User: The target is a lipocalin-like domain-containing protein from Gelidibacter, possibly just one domain of it. What site does this nanobody face?

Target: MKQFKILTLVLVAMLTFNCSSDDDSPAPQPTAHELLMSGKWLITSTTGVTLDNCMKMSYFHFTTQDTLISESFNTGDDGKCQSDGTSVVKYTLIDNDKKLRIDLGDGDDVIMSIESISESKLILKSQDLTTTLEKKN

Starting nanobody: QVQLVESGGGLVQAGGSLRLSCAASGIYLSYVVNAWYRQDPGKQRALVARINISGNTNYDDSVKGRFTISRDNAKNTVHLQMNSLKPEDTAVYYCNADFKLLILDYWGQGTQVTVSS

Folding the sequences together gives this model.
Amino acid sequence: MKQFKILTLVLVAMLTFNCSSDDDSPAPQPTAHELLMSGKWLITSTTGVTLDNCMKMSYFHFTTQDTLISESFNTGDDGKCQSDGTSVVKYTLIDNDKKLRIDLGDGDDVIMSIESISESKLILKSQDLTTTLEKKN
Amino acid sequence: QVQLVESGGGLVQAGGSLRLSCAASGIYLSYVVNAWYRQDPGKQRALVARINISGNTNYDDSVKGRFTISRDNAKNTVHLQMNSLKPEDTAVYYCNADFKLLILDYWGQGTQVTVSS
């Protein structure tokens, strides 16, 4: 009885010792520009808004280090999903790549915080609004 | 700073016409969806007419065939041609510019339209 309890503790400890990672070196991290430019970013949620399947076709596409293509979609009067058209605008990363600046006119800018960015998910925040985007595969 | 300035409102007799104009500065209207809204006293703003980035339009049923929204990208203006006006068209009319993907919109100060019987 006591030997079986000791064996159980040793077995659990041996299972934790079998979990190994031999790569202590940091992997090269992609830059924010590389992540942004890696594909189209579909809007999946926004604070305070219920998005339907048509609206979820809306996207950001960072085509270069300074060019953003955006397109939004809405259900038209005929019940079909319709594009609201495409905007091609300039963007920059500011504040050590923590913020996204989007130029919509004569020097007036929209500034959003990049709350997180990965290979698959982008989270943008402006004041009380949080927008989640997911990369289209 | 973004500014939207409406003009062209006023007093008109029923059956008459008005042309509302909205001049934008600090934002290019070609990048955004543009709209005209109306507000009656004690009520929320209601959509009257909408023109998207591609130039496709949508209208409230009460104004179809009477009102026309248009945009002049070179002048950075949006317009509402209001024909066959009725007393029930009396309201404050607001210009709106909306960048939908950022849930970001801009509003003018409004222009009064009054239609007398």

Expert: The site is mostly strands, with hydrophobic target residues such as Phe60 and Met112, bordered by loops carrying Asp84 and Leu104. Numbering is sequential along each chain, with no antibody scheme. All structures and binding outcomes here are computer predictions of the interface, not measurements.

User: Call the best design so far the template, and make each step's changes on that binder. What do Y31D and Y106E do?

Expert: The modelled interface deteriorates. In CDR1, Tyr31 normally rests against target Val89 and Leu104, while CDR3's Tyr106 only grazes target Val110. A charge may suit that hydrophobic patch poorly, but the variant cannot be placed reliably, so the cause is uncertain.

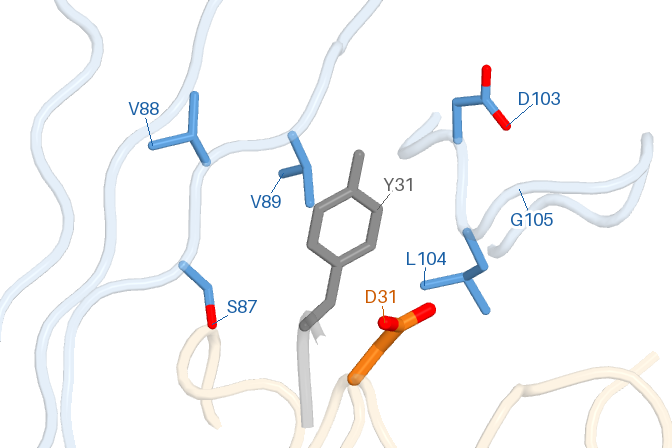
Y31D near target Ser87, Val89 and Leu104, with the old side chain gray, the new one orange and the target blue. The close-ups each come from a single predicted structure, whose polar contacts are dashed; the text goes by what most predictions agree on, which may be fewer bonds.

User: What about D98E and I103L in CDR3?

Expert: This pair far outperforms the start in silico and becomes the template. Binder Leu103 keeps isoleucine's contact with target Thr46 and adds Leu129, perhaps because its branch sits farther from the backbone. Binder Phe99 also picks up target Ser70. Neither acid at position 98 makes a lasting contact, though an indirect contribution remains possible.

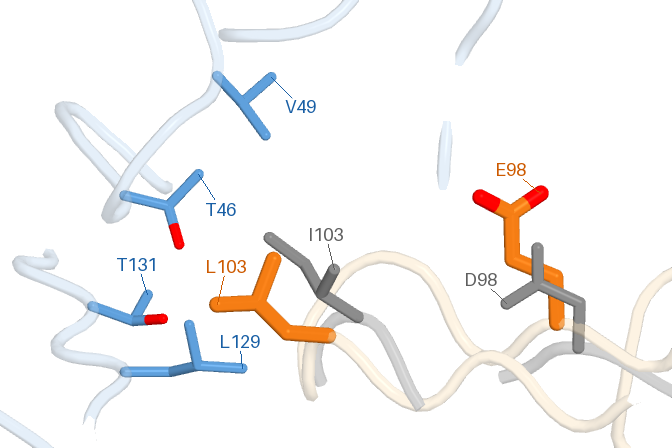
I103L and D98E, with target Thr46, Val49, Leu129 and Thr131.

User: And F99G with L102G?

Expert: The modelled interface deteriorates sharply. Binder Phe99 lies against target Ser70, Ser87 and Leu104, and binder Leu102 against target Phe60 and Ile102. The glycines make almost no contact, and the nanobody sits differently. Removing both side chains probably costs hydrophobic packing and loosens the loop.

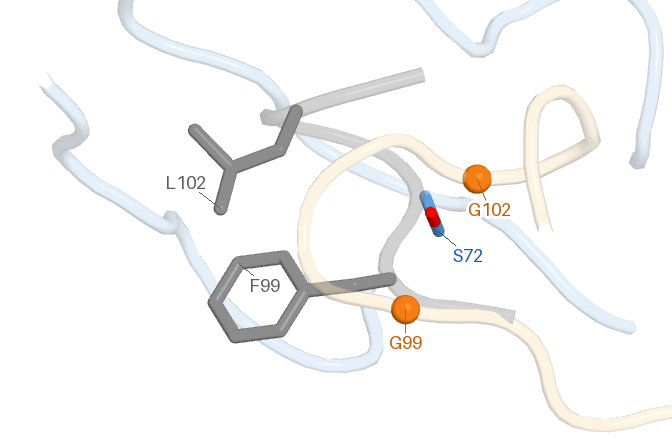
L102G and F99G near target Ser72, with the old binder laid onto the new pose.

User: How do N58D and L102E fare?

Expert: They come out about level in silico, so the template stays. Binder Glu102 gives up leucine's packing against target Phe60 and Ile102. In CDR2, previously unengaged position 58 now hydrogen-bonds to the backbone of target Asp77, despite their like charges, and binder Lys64 forms a salt bridge with that aspartate. These gains may offset the lost packing.

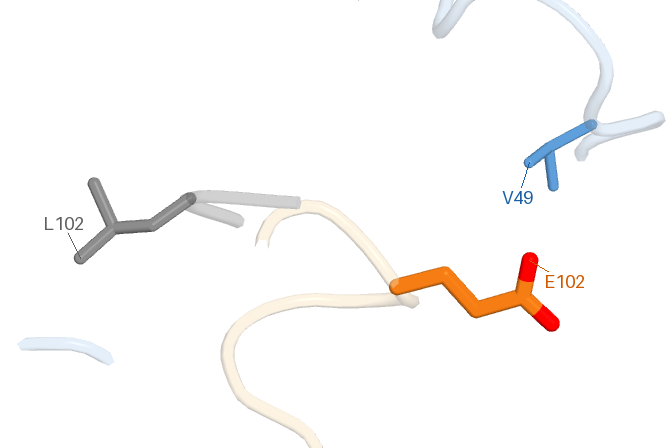
L102E near target Val49, with the old binder laid onto the new pose.

User: What happens with S30N and L101V?

Expert: The modelled interface improves, and both changes enter the template. Binder Leu101 spans target Ile43, Ser58, Tyr59 and Phe60; the smaller valine keeps Phe60 and adds Ser72. Binder Asn30 brushes target Ser87, where serine has no steady partner. Elsewhere, binder Ser54 gains a backbone hydrogen bond with target Asp84, and binder Leu102 trades target Ile102 for Thr131. The loops may settle more comfortably, although binder Leu103 loses target Leu129.

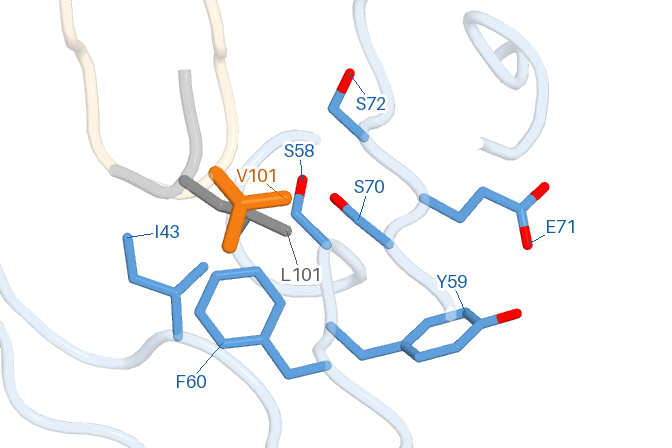
L101V among target Ile43, Ser58, Tyr59, Phe60 and Ser72.

User: What does the step with Y28S and F99Y give?

Expert: It underperforms badly in silico. Binder Tyr28 bonds backbone to backbone with target Leu104 and leans on Gly105, whereas Ser28 meets target Gly48 in a different pose. Binder Phe99 sits among target Phe60, Ser70, Ile102 and Leu104, but Tyr99 hydrogen-bonds to target Thr46 and Thr47. The hydroxyl may be unwelcome in the original, largely nonpolar niche, though either change could drive the move.

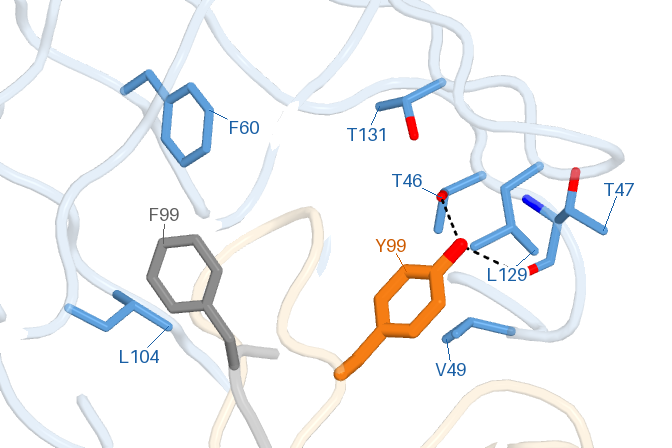
F99Y with target Thr46, Thr47, Phe60 and Leu104.

User: How about I27V and S54H?

Expert: The modelled interface deteriorates greatly. In the template, Ile27 touches target Leu104 and Ser54 pairs with the backbone of target Asp84. Valine shortens one side chain and histidine enlarges the other, but with no dependable pose, the contacts cannot say which matters.

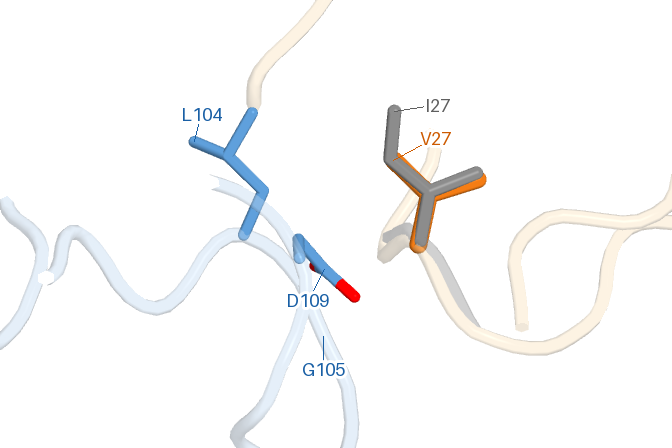
I27V laid onto the earlier pose, near target Leu104, Gly105 and Asp109.

User: And two methionines, V101M and L103M?

Expert: The modelled interface is essentially unchanged, and the template stands. Binder Met101 keeps target Phe60 and swaps Ser72 for Ser58 and Tyr59. Binder Met103 only skims target Thr46 and Val49, where leucine packs. A new salt bridge from binder Lys100 to target Asp84 may help balance the loss of binder Ser54's hydrogen bond.

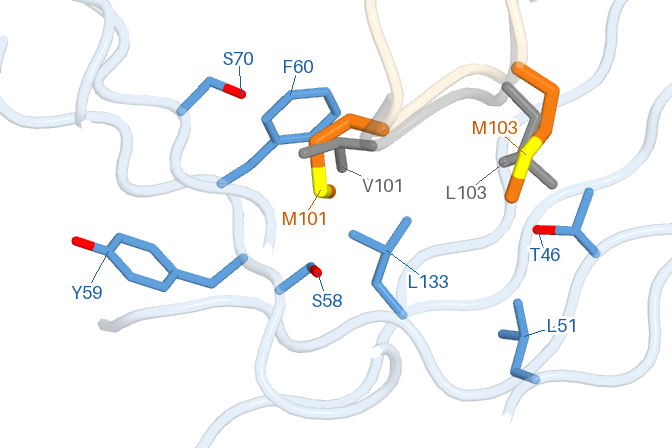
V101M and L103M, with target Thr46, Ser58, Tyr59 and Phe60.

User: What comes of Y28I with N52R?

Expert: In silico, it underperforms the template by a wide margin. Binder Tyr28 normally lies on target Gly105, and binder Asn52 against target Asp84. Arginine might seem a natural partner for that acid, yet no reliable placement emerges. Its bulk, or a branched isoleucine disturbing the CDR1 backbone, could be responsible.

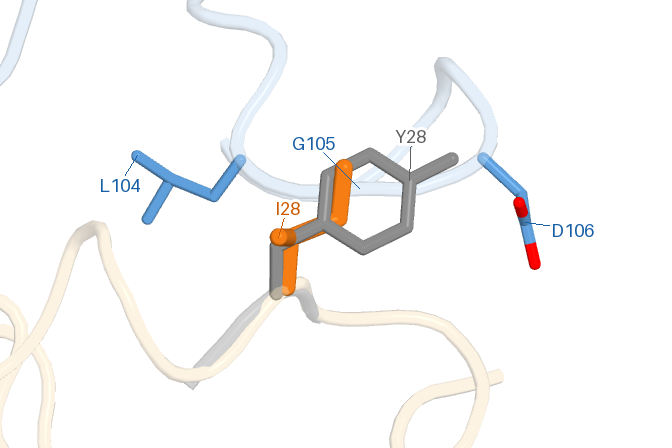
Y28I laid onto the earlier pose, beside target Leu104, Gly105 and Asp106.

User: What about Y31F and I53H?

Expert: The modelled interface deteriorates severely. Binder Tyr31 contacts target Ser87, Val89 and Leu104, and binder Ile53 pairs with the backbone of target Asp84. The variant docks differently, with Phe31 on target Thr47 and Gly48, and His53 hydrogen-bonded to target Gln127. Both original footholds vanish, but the missing hydroxyl cannot be blamed separately from the histidine.

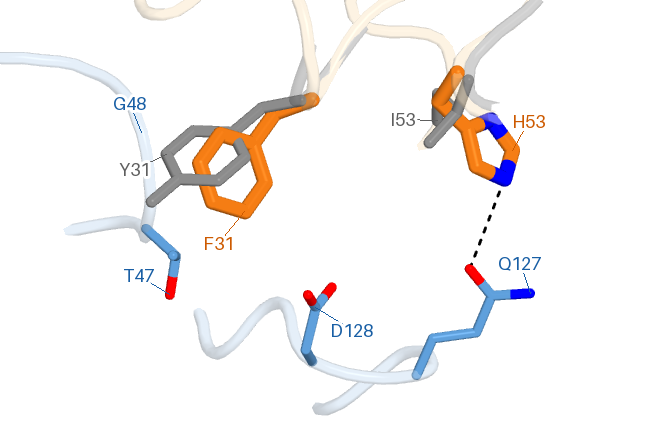
Y31F and I53H near target Thr47, Gly48 and Gln127, with the old binder laid onto the new pose.

User: And Y31H with V101L?

Expert: This step underperforms in silico. Binder His31 adds a hydrogen bond to target Ser87 and keeps Val89, but lacks tyrosine's reach to target Leu104. The restored binder Leu101 returns to target Ser58 and Tyr59, leaving Ser72, and binder Ser54 loses its backbone bond. The extra polar contact apparently fails to cover these losses.

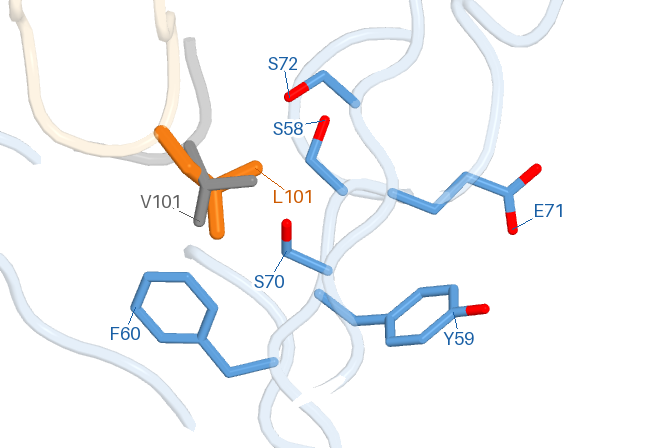
V101L with target Ser58, Tyr59, Phe60 and Ser72.

User: How do V101N and L102Y do?

Expert: They make the modelled interface deteriorate steeply. Binder Val101 and Leu102 both press against target Phe60. In the altered pose, Asn101 hydrogen-bonds to target Thr131 and Tyr102 lies on target Leu104. A polar amide next to a bulky ring may be a poor cover for that phenylalanine.

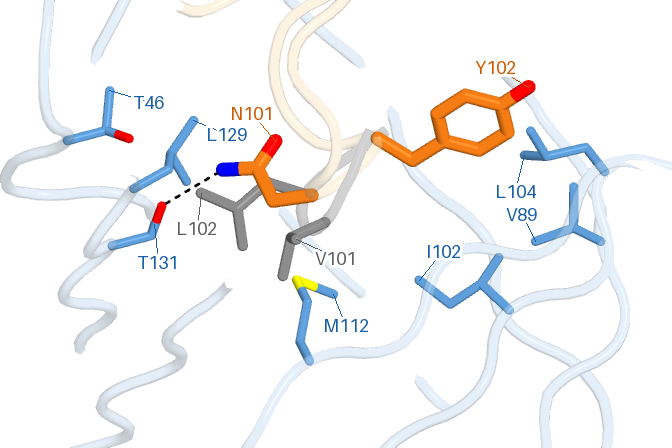
L102Y and V101N near target Leu104, Leu129 and Thr131, with the old binder laid onto the new pose.

User: What follows from F99H and V101L?

Expert: The variant underperforms heavily in silico. Binder Phe99 and Val101 share target Phe60 in the template, and their replacements yield no trustworthy pose. Since leucine at 101 is compatible with docking in other designs, the smaller, more polar histidine is the likelier cause.

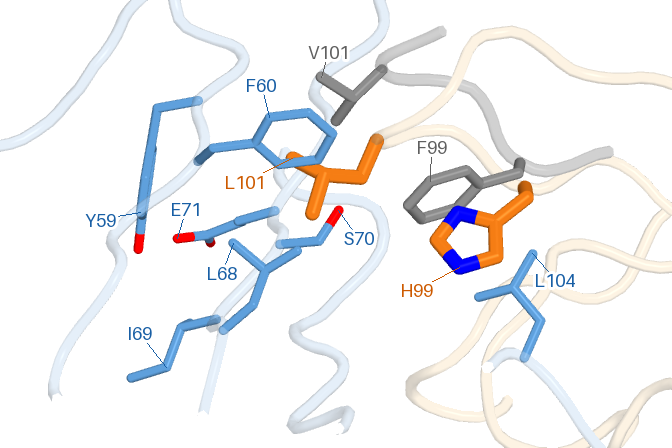
V101L and F99H laid onto the earlier pose, near target Phe60, Ser70 and Leu104.

User: And I53Y with L103N?

Expert: The modelled interface deteriorates substantially. Binder Tyr53 keeps the backbone bond to target Asp84 and spreads beyond Gly85 onto Thr86 and Ser87. Binder Asn103, however, merely grazes target Thr46 and Val49, and binder Val101 loses target Ser72. Losing leucine's nonpolar packing may be the cost, or the tyrosine may nudge neighbouring loops aside.

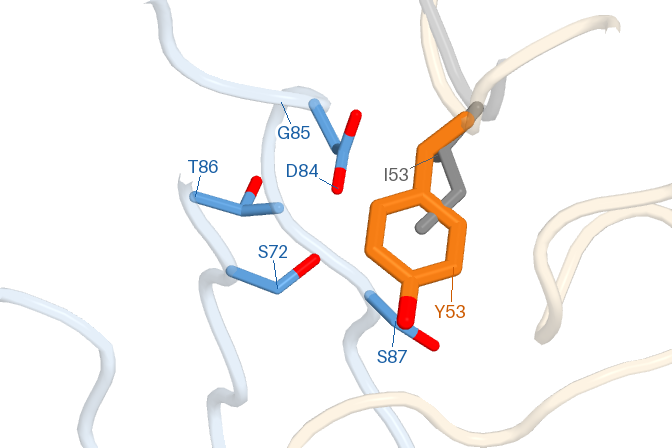
I53Y along target Asp84, Gly85, Thr86 and Ser87.

User: What do G26P and N52R give?

Expert: The pair falls far short of the template in silico. Binder Gly26 lightly touches the target loop around Gly105, whereas Pro26 brushes target Gly48 to Thr50. Binder Arg52 forms a salt bridge, but with target Asp108 rather than asparagine's neighbour Asp84. Both steps containing N52R fare very poorly, which casts suspicion on arginine without isolating it.

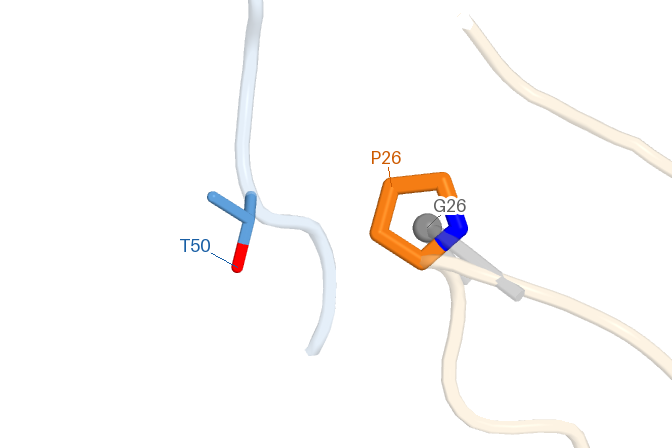
G26P near target Thr50, with the old binder laid onto the new pose.

User: How about G26S and V101M?

Expert: The modelled interface holds about steady, so neither is kept. Binder Ser26 turns glycine's light touch into hydrogen bonds with the backbone of target Asp106, and Met101 again covers target Ser58, Tyr59 and Phe60. At target Asp84, binder Lys100 gains a salt bridge while binder Ser54 loses its bond, so gains and losses seem to cancel.

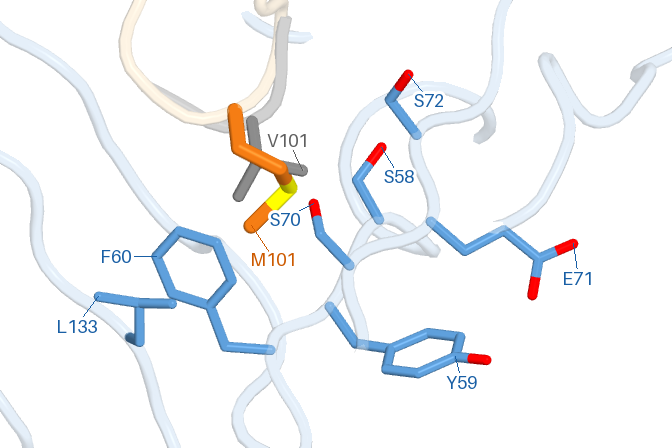
V101M with target Ser58, Tyr59, Phe60 and Ser72.

User: And I53V with L104F?

Expert: That design underperforms in silico. The binder's Leu104 rests on target Val110, but Phe104 meets target Ile43, Ser58 and Ser72 in another pose. Binder Val53 loses isoleucine's contacts with target Asp84 and Gly85. The larger ring may prefer a different patch, though valine could also contribute.

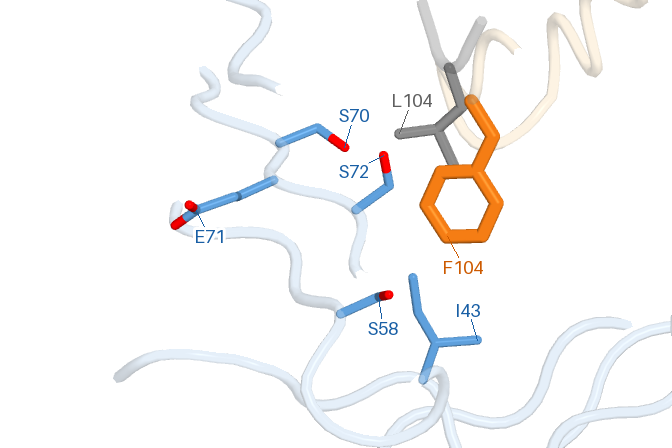
L104F near target Ile43, Ser58 and Ser72, with the old binder laid onto the new pose.

User: Which design is best overall?

Expert: The template carrying S30N, D98E, L101V and I103L, which far outperforms the start in silico and has a confidently predicted interface.

Final nanobody: QVQLVESGGGLVQAGGSLRLSCAASGIYLNYVVNAWYRQDPGKQRALVARINISGNTNYDDSVKGRFTISRDNAKNTVHLQMNSLKPEDTAVYYCNAEFKVLLLDYWGQGTQVTVSS

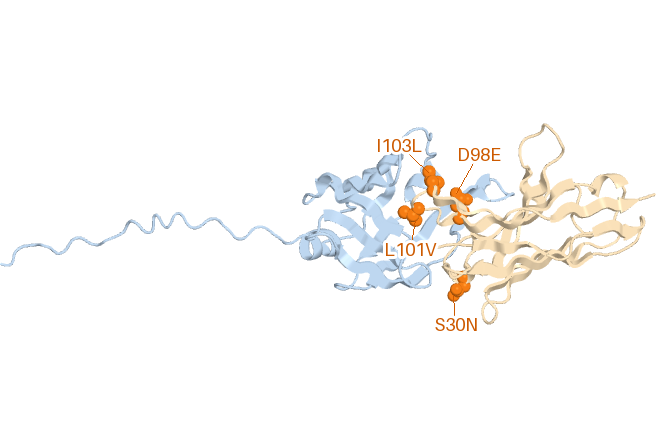
The final complex, with the target pale blue, the binder pale orange and side chains that differ from the start as orange spheres.

User: So what does this target want from a binder?

Expert: The predictions favor a hydrophobic CDR3: Phe99, Val101 and Leu102 around target Phe60, Leu103 on target Thr46 and Val49, and Leu104 on target Val110. In CDR1, they favor aliphatic Ile27 and aromatic Tyr28 and Tyr31 around target Leu104. In CDR2, compact Asn52 sits against target Asp84 while Ile53 and Ser54 pair with its backbone.

Changes come in pairs, so individual preferences are inferences. Binder position 101 appears to accept methionine, and 102 tolerates glutamate alongside N58D, without net gain. The predictions argue against glycine or polar rings at 99, asparagine at 101 or 103, replacing the CDR1 tyrosines, and bulkier residues at 52 to 54. They favor modest adjustments that preserve both the nonpolar packing and the backbone hydrogen bonds.